# Fitting a helical minibinder to an acidic face of a dehydrogenase

How do you hold on to a surface where oily side chains sit right beside charged ones? That was the problem posed by this site on a dehydrogenase from Spartinivicinus. Tryptophan, leucine and isoleucine lay among a run of glutamates, next to short loops with exposed backbone. A partner had to cover the nonpolar parts without leaving the polar groups stranded.

The target sequence, possibly a single domain of the enzyme: MSTTPSLEALFNQLANGIKQASSEVNQETLTNWINRCQELAECFKQGDEAAYQQGQDTVCQLINYWPQLTHLISRDLLWLLGGECLHFMPEEEIAVYQQLEELQASAEAANQSFDWQETKQLLNTQKTNSQVTTNKQFH

The starting design, an 86-residue minibinder: SEEDLSEAEIRSRLIMMIGKLKLLQRRVRRRKRRGEESEGEEEAEEIEEEAEELLEELDEIAGDPFEKLKDIIRDTIERILELLRQ

A model of the two together, with the target as the first chain:
């Protein structure tokens, strides 16, 4: 069963990605970013609603100051944080995530199971098929 | 619009509105999970007021750019208001 990824898990994933990158370049400045992500993961574990703004700020700053690490930031993280993070998402991606949220809400209201990752992948496949192109290769 | 906003400014305003709507949707879902307790009526009124203010802001944005984003915002606002009035 796949549920909506937790912000705790997504920030731990980001922290681990940065940690792996920092060991390759021996950068002490990345330790601060790792600690910020780990602190945010703990805040979200505890249900701290004030952490949303801090998380948005951290992710946006990471993109601006460390663009070579942007690939470590999942699309789910951008969407679930919201706020200024949404500026990094194209219109069509926002539409997919909004549809995903509506389908999840409908399944919850009907007391039905919902698979976040599988449904997201299906929605993205529908978008690709409607474009009708022979040279589309997404990774 | 009486003041011609750039396309980037329009997009930025629409993105901010989507961000605010995500917060409102989260509050509505939390409220539904807890049941509609008497103390939740004040929160429902606050959510409704914020959603209606966003609808007014959306109606002030003239022009054609970003119709998909405008549709997302309008549909989401209408859904929020529908859920609060059940």
């Amino acid at each position: 069963m796949s549920t909506t990824p937790s912000l705790e898990a997504l920030f731990n994933q980001l922290a681990n990605g940065i940690k792996q990158a920092s060991s390759e370049v021996n950068q002490e400045t990345l330790t601060n970013w790792i600690n910020r992500c780990q602190e945010l993961a703990e805040c979200f574990k505890q249900g701290d609603e004030a952490a949303y703004q801090q998380g948005q700020d951290t992710v946006c700053q990471l993109i601006n100051y460390w663009p070579q690490l942007t690939h470590l930031i999942s699309r789910d993280l951008l969407w679930l944080l919201g706020g200024e993070c949404l500026h990094f998402m194209p219109e069509e991606e926002i539409a997919v995530y909004q549809q995903l949220e509506e389908l999840q809400a409908s399944a919850e209201a009907a007391n039905q199971s919902f698979d976040w990752q599988e449904t997201k992948q299906l929605l993205n496949t529908q978008k690709t098929n409607s474009q009708v192109t022979t040279n589309k290769q997404f990774h | 619009s009486e003041e011609d906003l750039s396309e980037a400014e329009i997009r930025s305003r629409l993105i901010m509105m989507i961000g605010k709507l995500k917060l409102l949707q989260r509050r509505v879902r939390r409220r539904k999970r807890r049941g509609e307790e008497s103390e939740g009526e004040e929160e429902a009124e606050e959510i409704e007021e914020e959603a209606e203010e966003l609808l007014e802001e959306l109606d002030e944005i003239a022009g054609d750019p970003f119709e998909k984003l405008k549709d997302i915002i309008r549909d989401t606002i209408e859904r929020i208001l529908e859920l609060l009035r059940q």

Nothing here was measured at the bench; all structures and binding effects were computational predictions.

At the start, the binder's helix 1 ran past target Y52, W79, L86 and H87, while its helix 3 lay against the target helix carrying E91, I94, A95 and Q98. A script chose the changes. Each step was built on the best design so far, the baseline, and compared with it.

## Where the two helices met the target

We began with R to H at position 26, and the modelled interaction got weaker. This helix 1 arginine had hydrogen-bonded to target Y52 and rested against it, whereas histidine made no lasting contact. The shorter side chain probably lacked the reach, and we kept arginine.

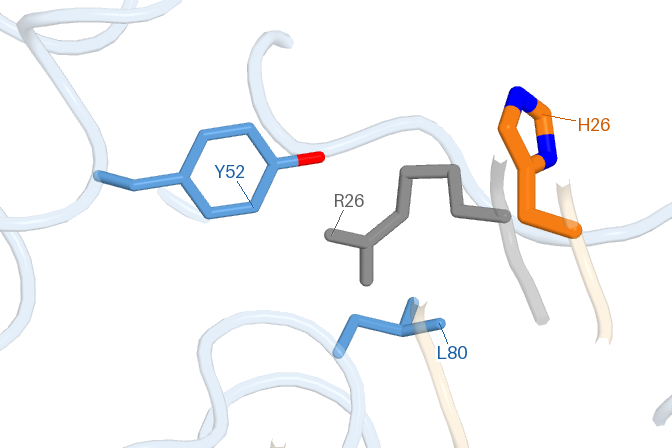
R to H at binder position 26 near target Y52 and L80, with the old side chain gray, the new one orange and target residues blue. The close-ups each come from a single predicted structure, whose polar contacts are dashed; a bond that most other predictions lack is treated as absent in the text.

Next came I to P at position 72, which ranked far lower. From helix 3, isoleucine had touched target A95 and Q98. Proline kept only Q98, and binder T76 lost its hydrogen bond to that residue. Proline has no backbone NH to donate, so it may well have distorted the helix too.

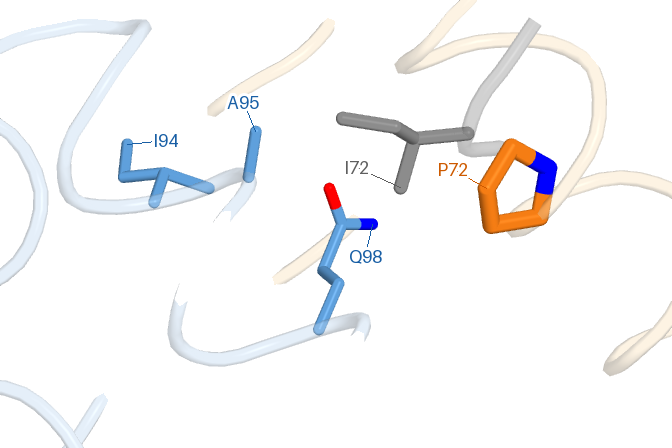
I to P at binder position 72, with target I94, A95 and Q98.

One turn away, K to L at position 68 was expected to enhance affinity. Lysine had formed a salt bridge with target E92 and leaned on E92 and A95. Leucine gave up the bridge and settled against E91 and A95. An exposed ion pair competes with water, and covering the carbon portions of these side chains was perhaps worth more. L68 entered the baseline.

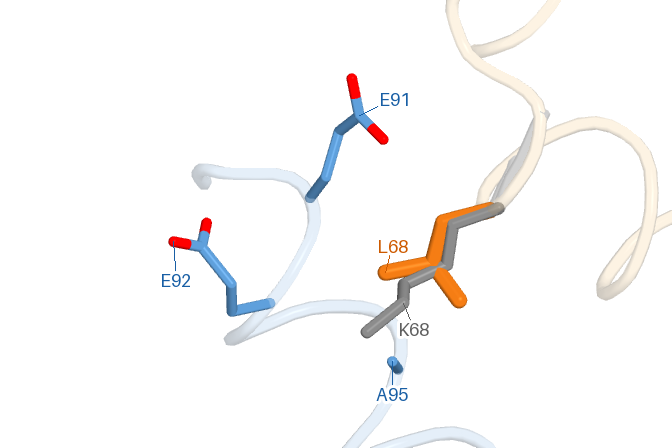
K to L at binder position 68, with target E91, E92 and A95.

## The glycine loop and the tryptophan

With G to S at position 19, the modelled interaction got stronger. The helix 1 glycine had only grazed target G83 and L86, but serine hydrogen-bonded to the backbone of G83. A small hydroxyl plausibly suited this loop, whose glycines left the main chain accessible. Serine was carried forward.

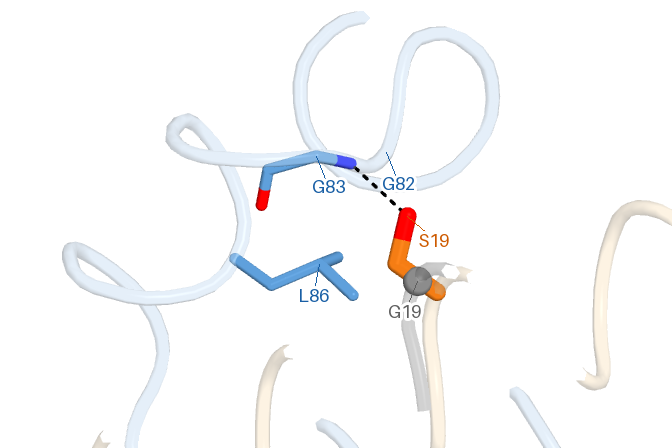
G to S at binder position 19, with target G82, G83 and L86.

The following step paired K to L at position 22 with Q to R at position 25, and it scored above the baseline. Leucine still lay against target W79, though without lysine's hydrogen bond to its backbone. Arginine preserved glutamine's hydrogen bond to target Q98 and also reached E101.

Their neighbors shifted as well. Binder M16 met target G83, and binder R26 gained a hydrogen bond to the backbone of target L80 while losing its E49 salt bridge and its packing against Y52. Binder L68 left target A95. A nonpolar group beside tryptophan and a cation near glutamate both made chemical sense, but their contributions could not be separated. Both joined the baseline.

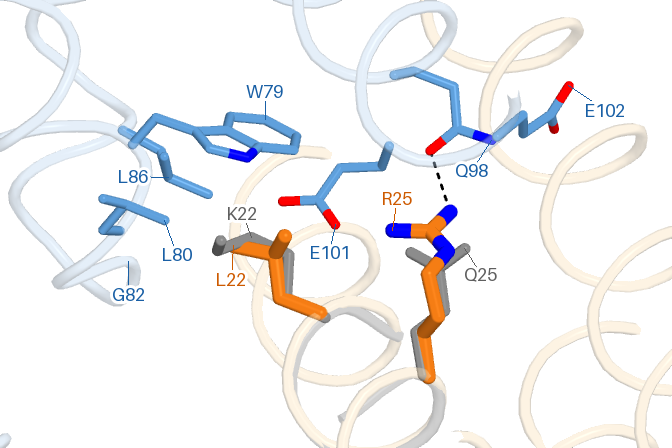
K to L at binder position 22 and Q to R at position 25, with target W79, Q98 and E101.

## Around the target's tyrosine

L to F at position 23 ranked level with the baseline. Leucine had no persistent partner on the target, and phenylalanine reached target Y52. The added contact brought no predicted benefit, so leucine stayed.

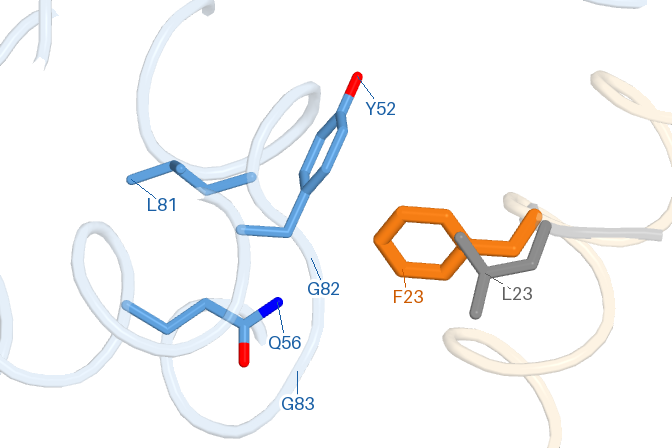
L to F at binder position 23, with target Y52, Q56 and L81.

Combining L to F at position 23 with D to R at position 75 also left the ranking essentially unchanged. The ring again met target Y52. On helix 3, aspartate had sat close to the like charge of target E102, and arginine turned that into a salt bridge. However, binder R79 lost touch with E102, so one arginine may simply have displaced another. Neither change was kept.

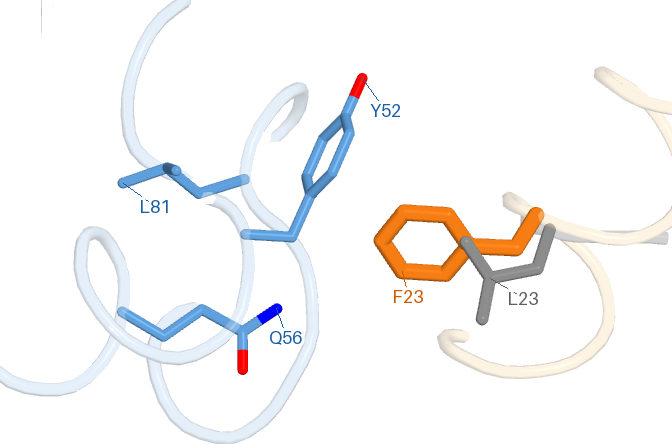
L to F at binder position 23, with target Y52, Q56 and L81.

## The edges of the interface

R to N at position 11, together with L to Y at position 83, was computed to be unfavorable. Arginine had hydrogen-bonded to the backbone of target H87 and M89, while asparagine barely reached H87. Tyrosine pressed against target A105, which leucine had only brushed. The lost hydrogen bonds were a likely cost, although neither change was tested alone.

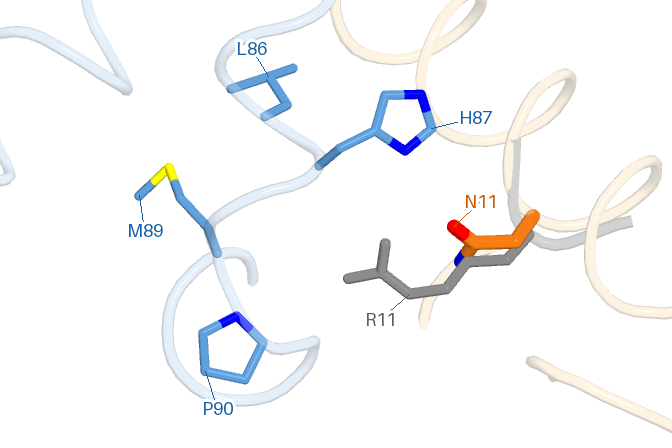
R to N at binder position 11, with target H87, M89 and P90.

R to L at position 79 was expected to reduce affinity. Arginine had lain against target E102, and leucine hardly touched it. Binder R29 and T76 also lost packing against target Q104 and Q98, respectively. In this setting a long, positive side chain seemed the better neighbor for glutamate, and R79 stayed.

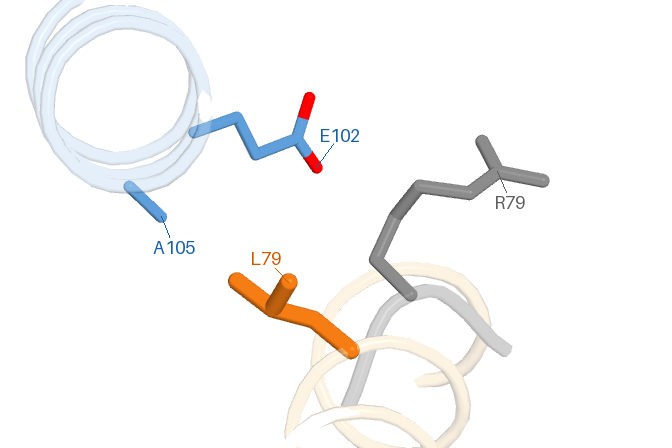
R to L at binder position 79, with target E102 and A105.

For E to Q at position 78, the predicted interaction held steady. Neither side chain maintained contact with the target, which probably explained why removing the charge mattered so little.

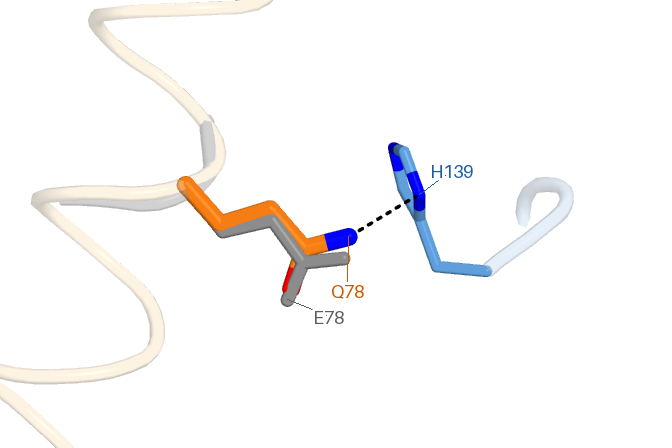
E to Q at binder position 78, with target H139.

## The middle of the site and the flank of helix 3

We then tried S to Q at position 19 with I to A at position 72, and the design scored far below the baseline. It could not be placed on the target with confidence, so its contacts were unknown. Serine had bonded to the backbone of target G83, and isoleucine had covered target I94, A95 and Q98. Glutamine might have crowded the loop, alanine might have left a gap, or both.

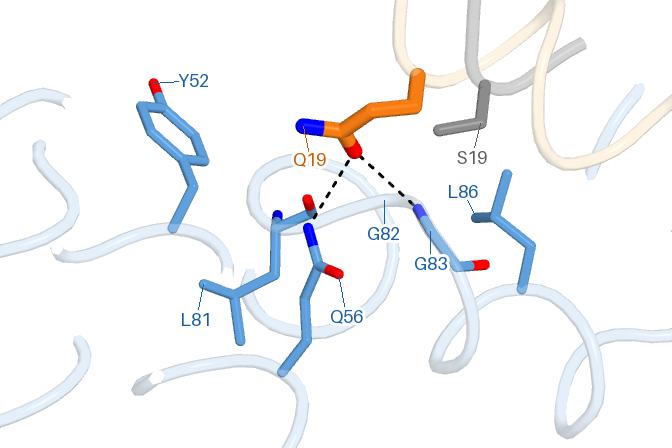
S to Q at binder position 19, with target G82, G83 and L86.

P to K at position 65, with I to V at position 72, made no appreciable difference to the ranking. Position 65, in a binder loop, stayed clear of the target either way. Valine kept target A95 and Q98 but lost I94. A slightly smaller branched side chain appeared tolerable, though the baseline stood.

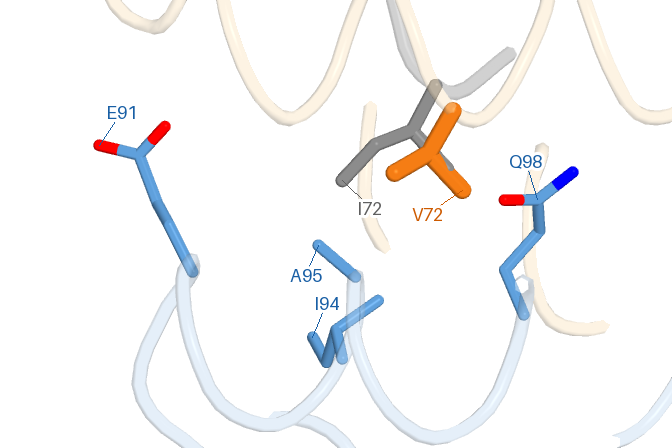
I to V at binder position 72, with target I94, A95 and Q98.

L to H at position 83 scored on a par with the baseline. Where leucine had just grazed target A105, histidine lay against it and hydrogen-bonded to target E102. Meanwhile, binder R29 lost its salt bridge to target E101, so gains and losses may have cancelled.

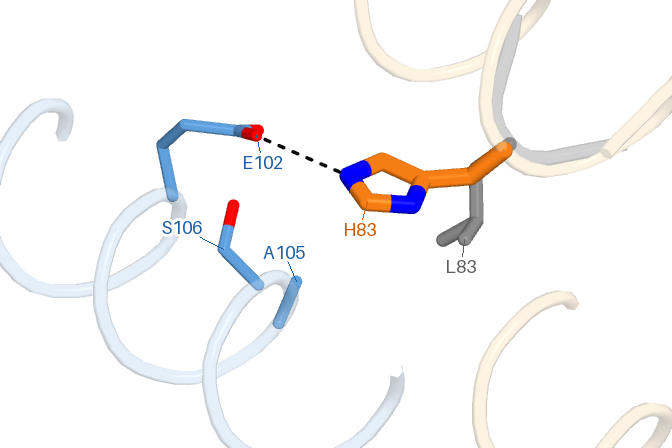
L to H at binder position 83, with target E102, A105 and S106.

After S to I at position 19 and L to M at position 68, the modelled interaction got much weaker. No reliable binding geometry emerged. Isoleucine had no hydroxyl to offer the backbone of target G83, and methionine replaced a leucine that had rested on target E91 and E92. Both designs with a larger residue at 19 had now fared badly, which suggested limited room, but each had carried another change.

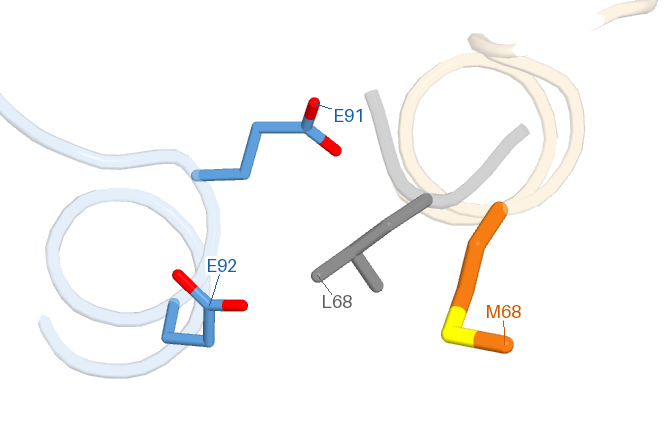
L to M at binder position 68, with the variant laid onto the earlier design's pose beside target E91 and E92.

## Along the glutamate-rich helix

R to K at position 79 was computed to be neutral. Lysine lay against target E102 as arginine had, offering similar length and the same charge. We stayed with arginine.

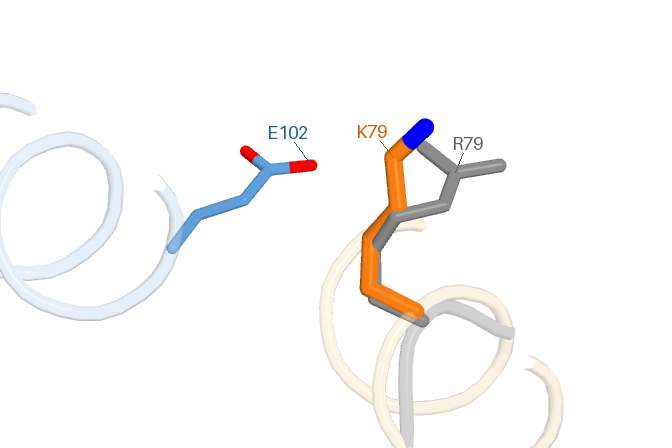
R to K at binder position 79, with target E102.

L to Y at position 69 was expected to reduce affinity sharply. Tyrosine touched target E91 and I94, just as leucine had. Binder L68 moved from target E92 to A95, and binder T76 lost packing against target Q98, but these shifts hardly explained so large a drop. Perhaps the bigger ring and its hydroxyl fitted poorly.

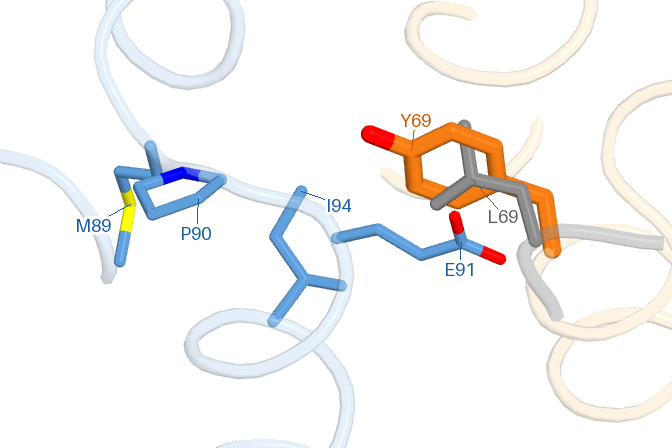
L to Y at binder position 69, with target M89, P90, E91 and I94.

Putting I to V at position 72 together with R to L at position 79 gave a design that ranked alongside the baseline. Valine retained target I94, A95 and Q98, and this time leucine did reach target E102. Helix 1 gained contacts with target L86, Y52 and E49, while binder M16 and I18 lost some of theirs. Since L79 alone had ranked lower, its cost apparently depended on the surrounding residues. The pair was not adopted.

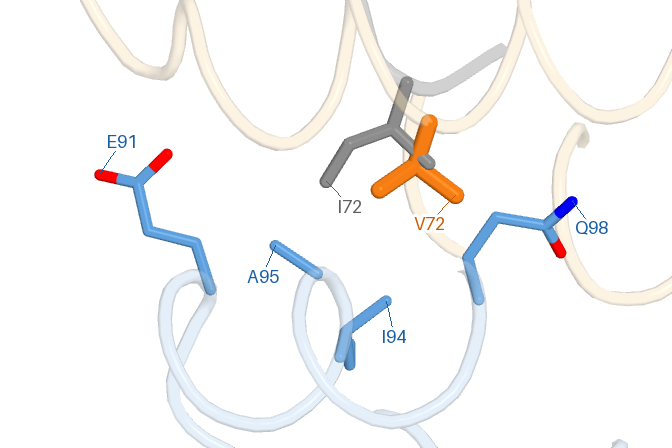
I to V at binder position 72, with target I94, A95 and Q98.

## The tyrosine and a binder loop

L to F at position 23, now with E to P at position 37, left the modelled interaction about where it was. Phenylalanine once more reached target Y52, which leucine had not, and loop position 37 had no stable target contact before or after. The baseline was retained.

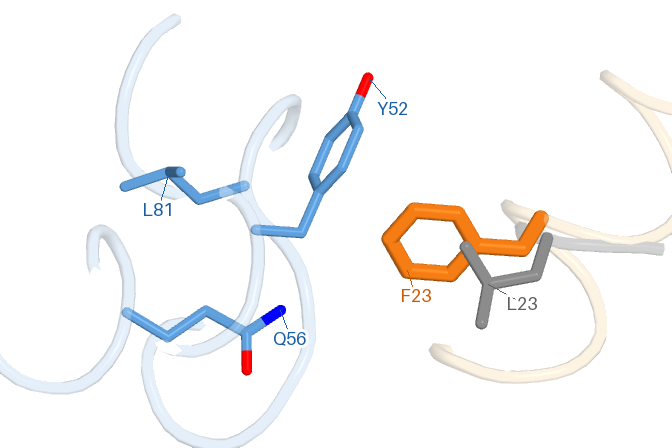
L to F at binder position 23, with target Y52, Q56 and L81.

## What this surface asks of a binder

The best design carried G to S at position 19, K to L at position 22, Q to R at position 25 and K to L at position 68. It ranked far higher than the start, and its interface was predicted with confidence.

Its sequence: SEEDLSEAEIRSRLIMMISKLLLLRRRVRRRKRRGEESEGEEEAEEIEEEAEELLEELDEIAGDPFELLKDIIRDTIERILELLRQ

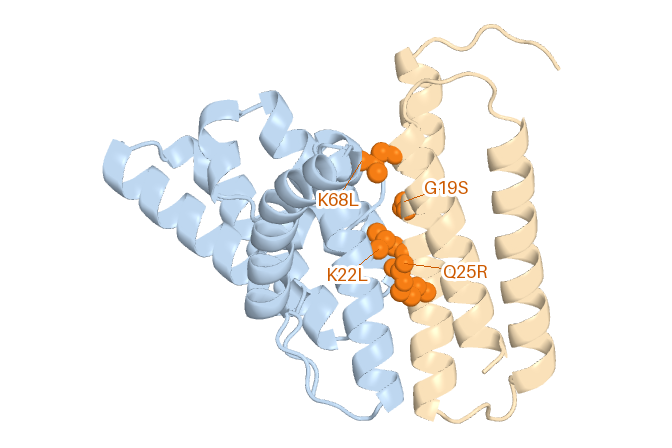
The final complex, with the target pale blue, the binder pale orange and side chains that differ from the start as orange spheres.

The predictions favored an aliphatic center. Binder I15, I18 and L22 covered the patch around target W79 and L86, while binder L68, L69 and I72 lay along the target helix from E91 to Q98. Leucine was preferred to lysine at 68, even at the price of a salt bridge, and valine was tolerated at 72. Facing target G83, position 19 did best with a small hydrogen-bonding serine.

Around that center, the preferred design used long, positive side chains. Binder R11 and R26 reached target backbone, with R26 also bonding to target Y52. Binder R25 and T76 engaged target Q98, binder R29 paired with target E101 and E108, and either arginine or lysine at 79 suited target E102.

The predictions argued against proline at 72, tyrosine at 69 and histidine at 26. Less firmly, because those changes came in pairs, they cautioned against bulk at 19, alanine at 72 and a short residue at 11. Extra contacts from positions 23, 75 and 83 brought no computed gain in the designs tried, so a new contact alone was not enough to make a design rank higher.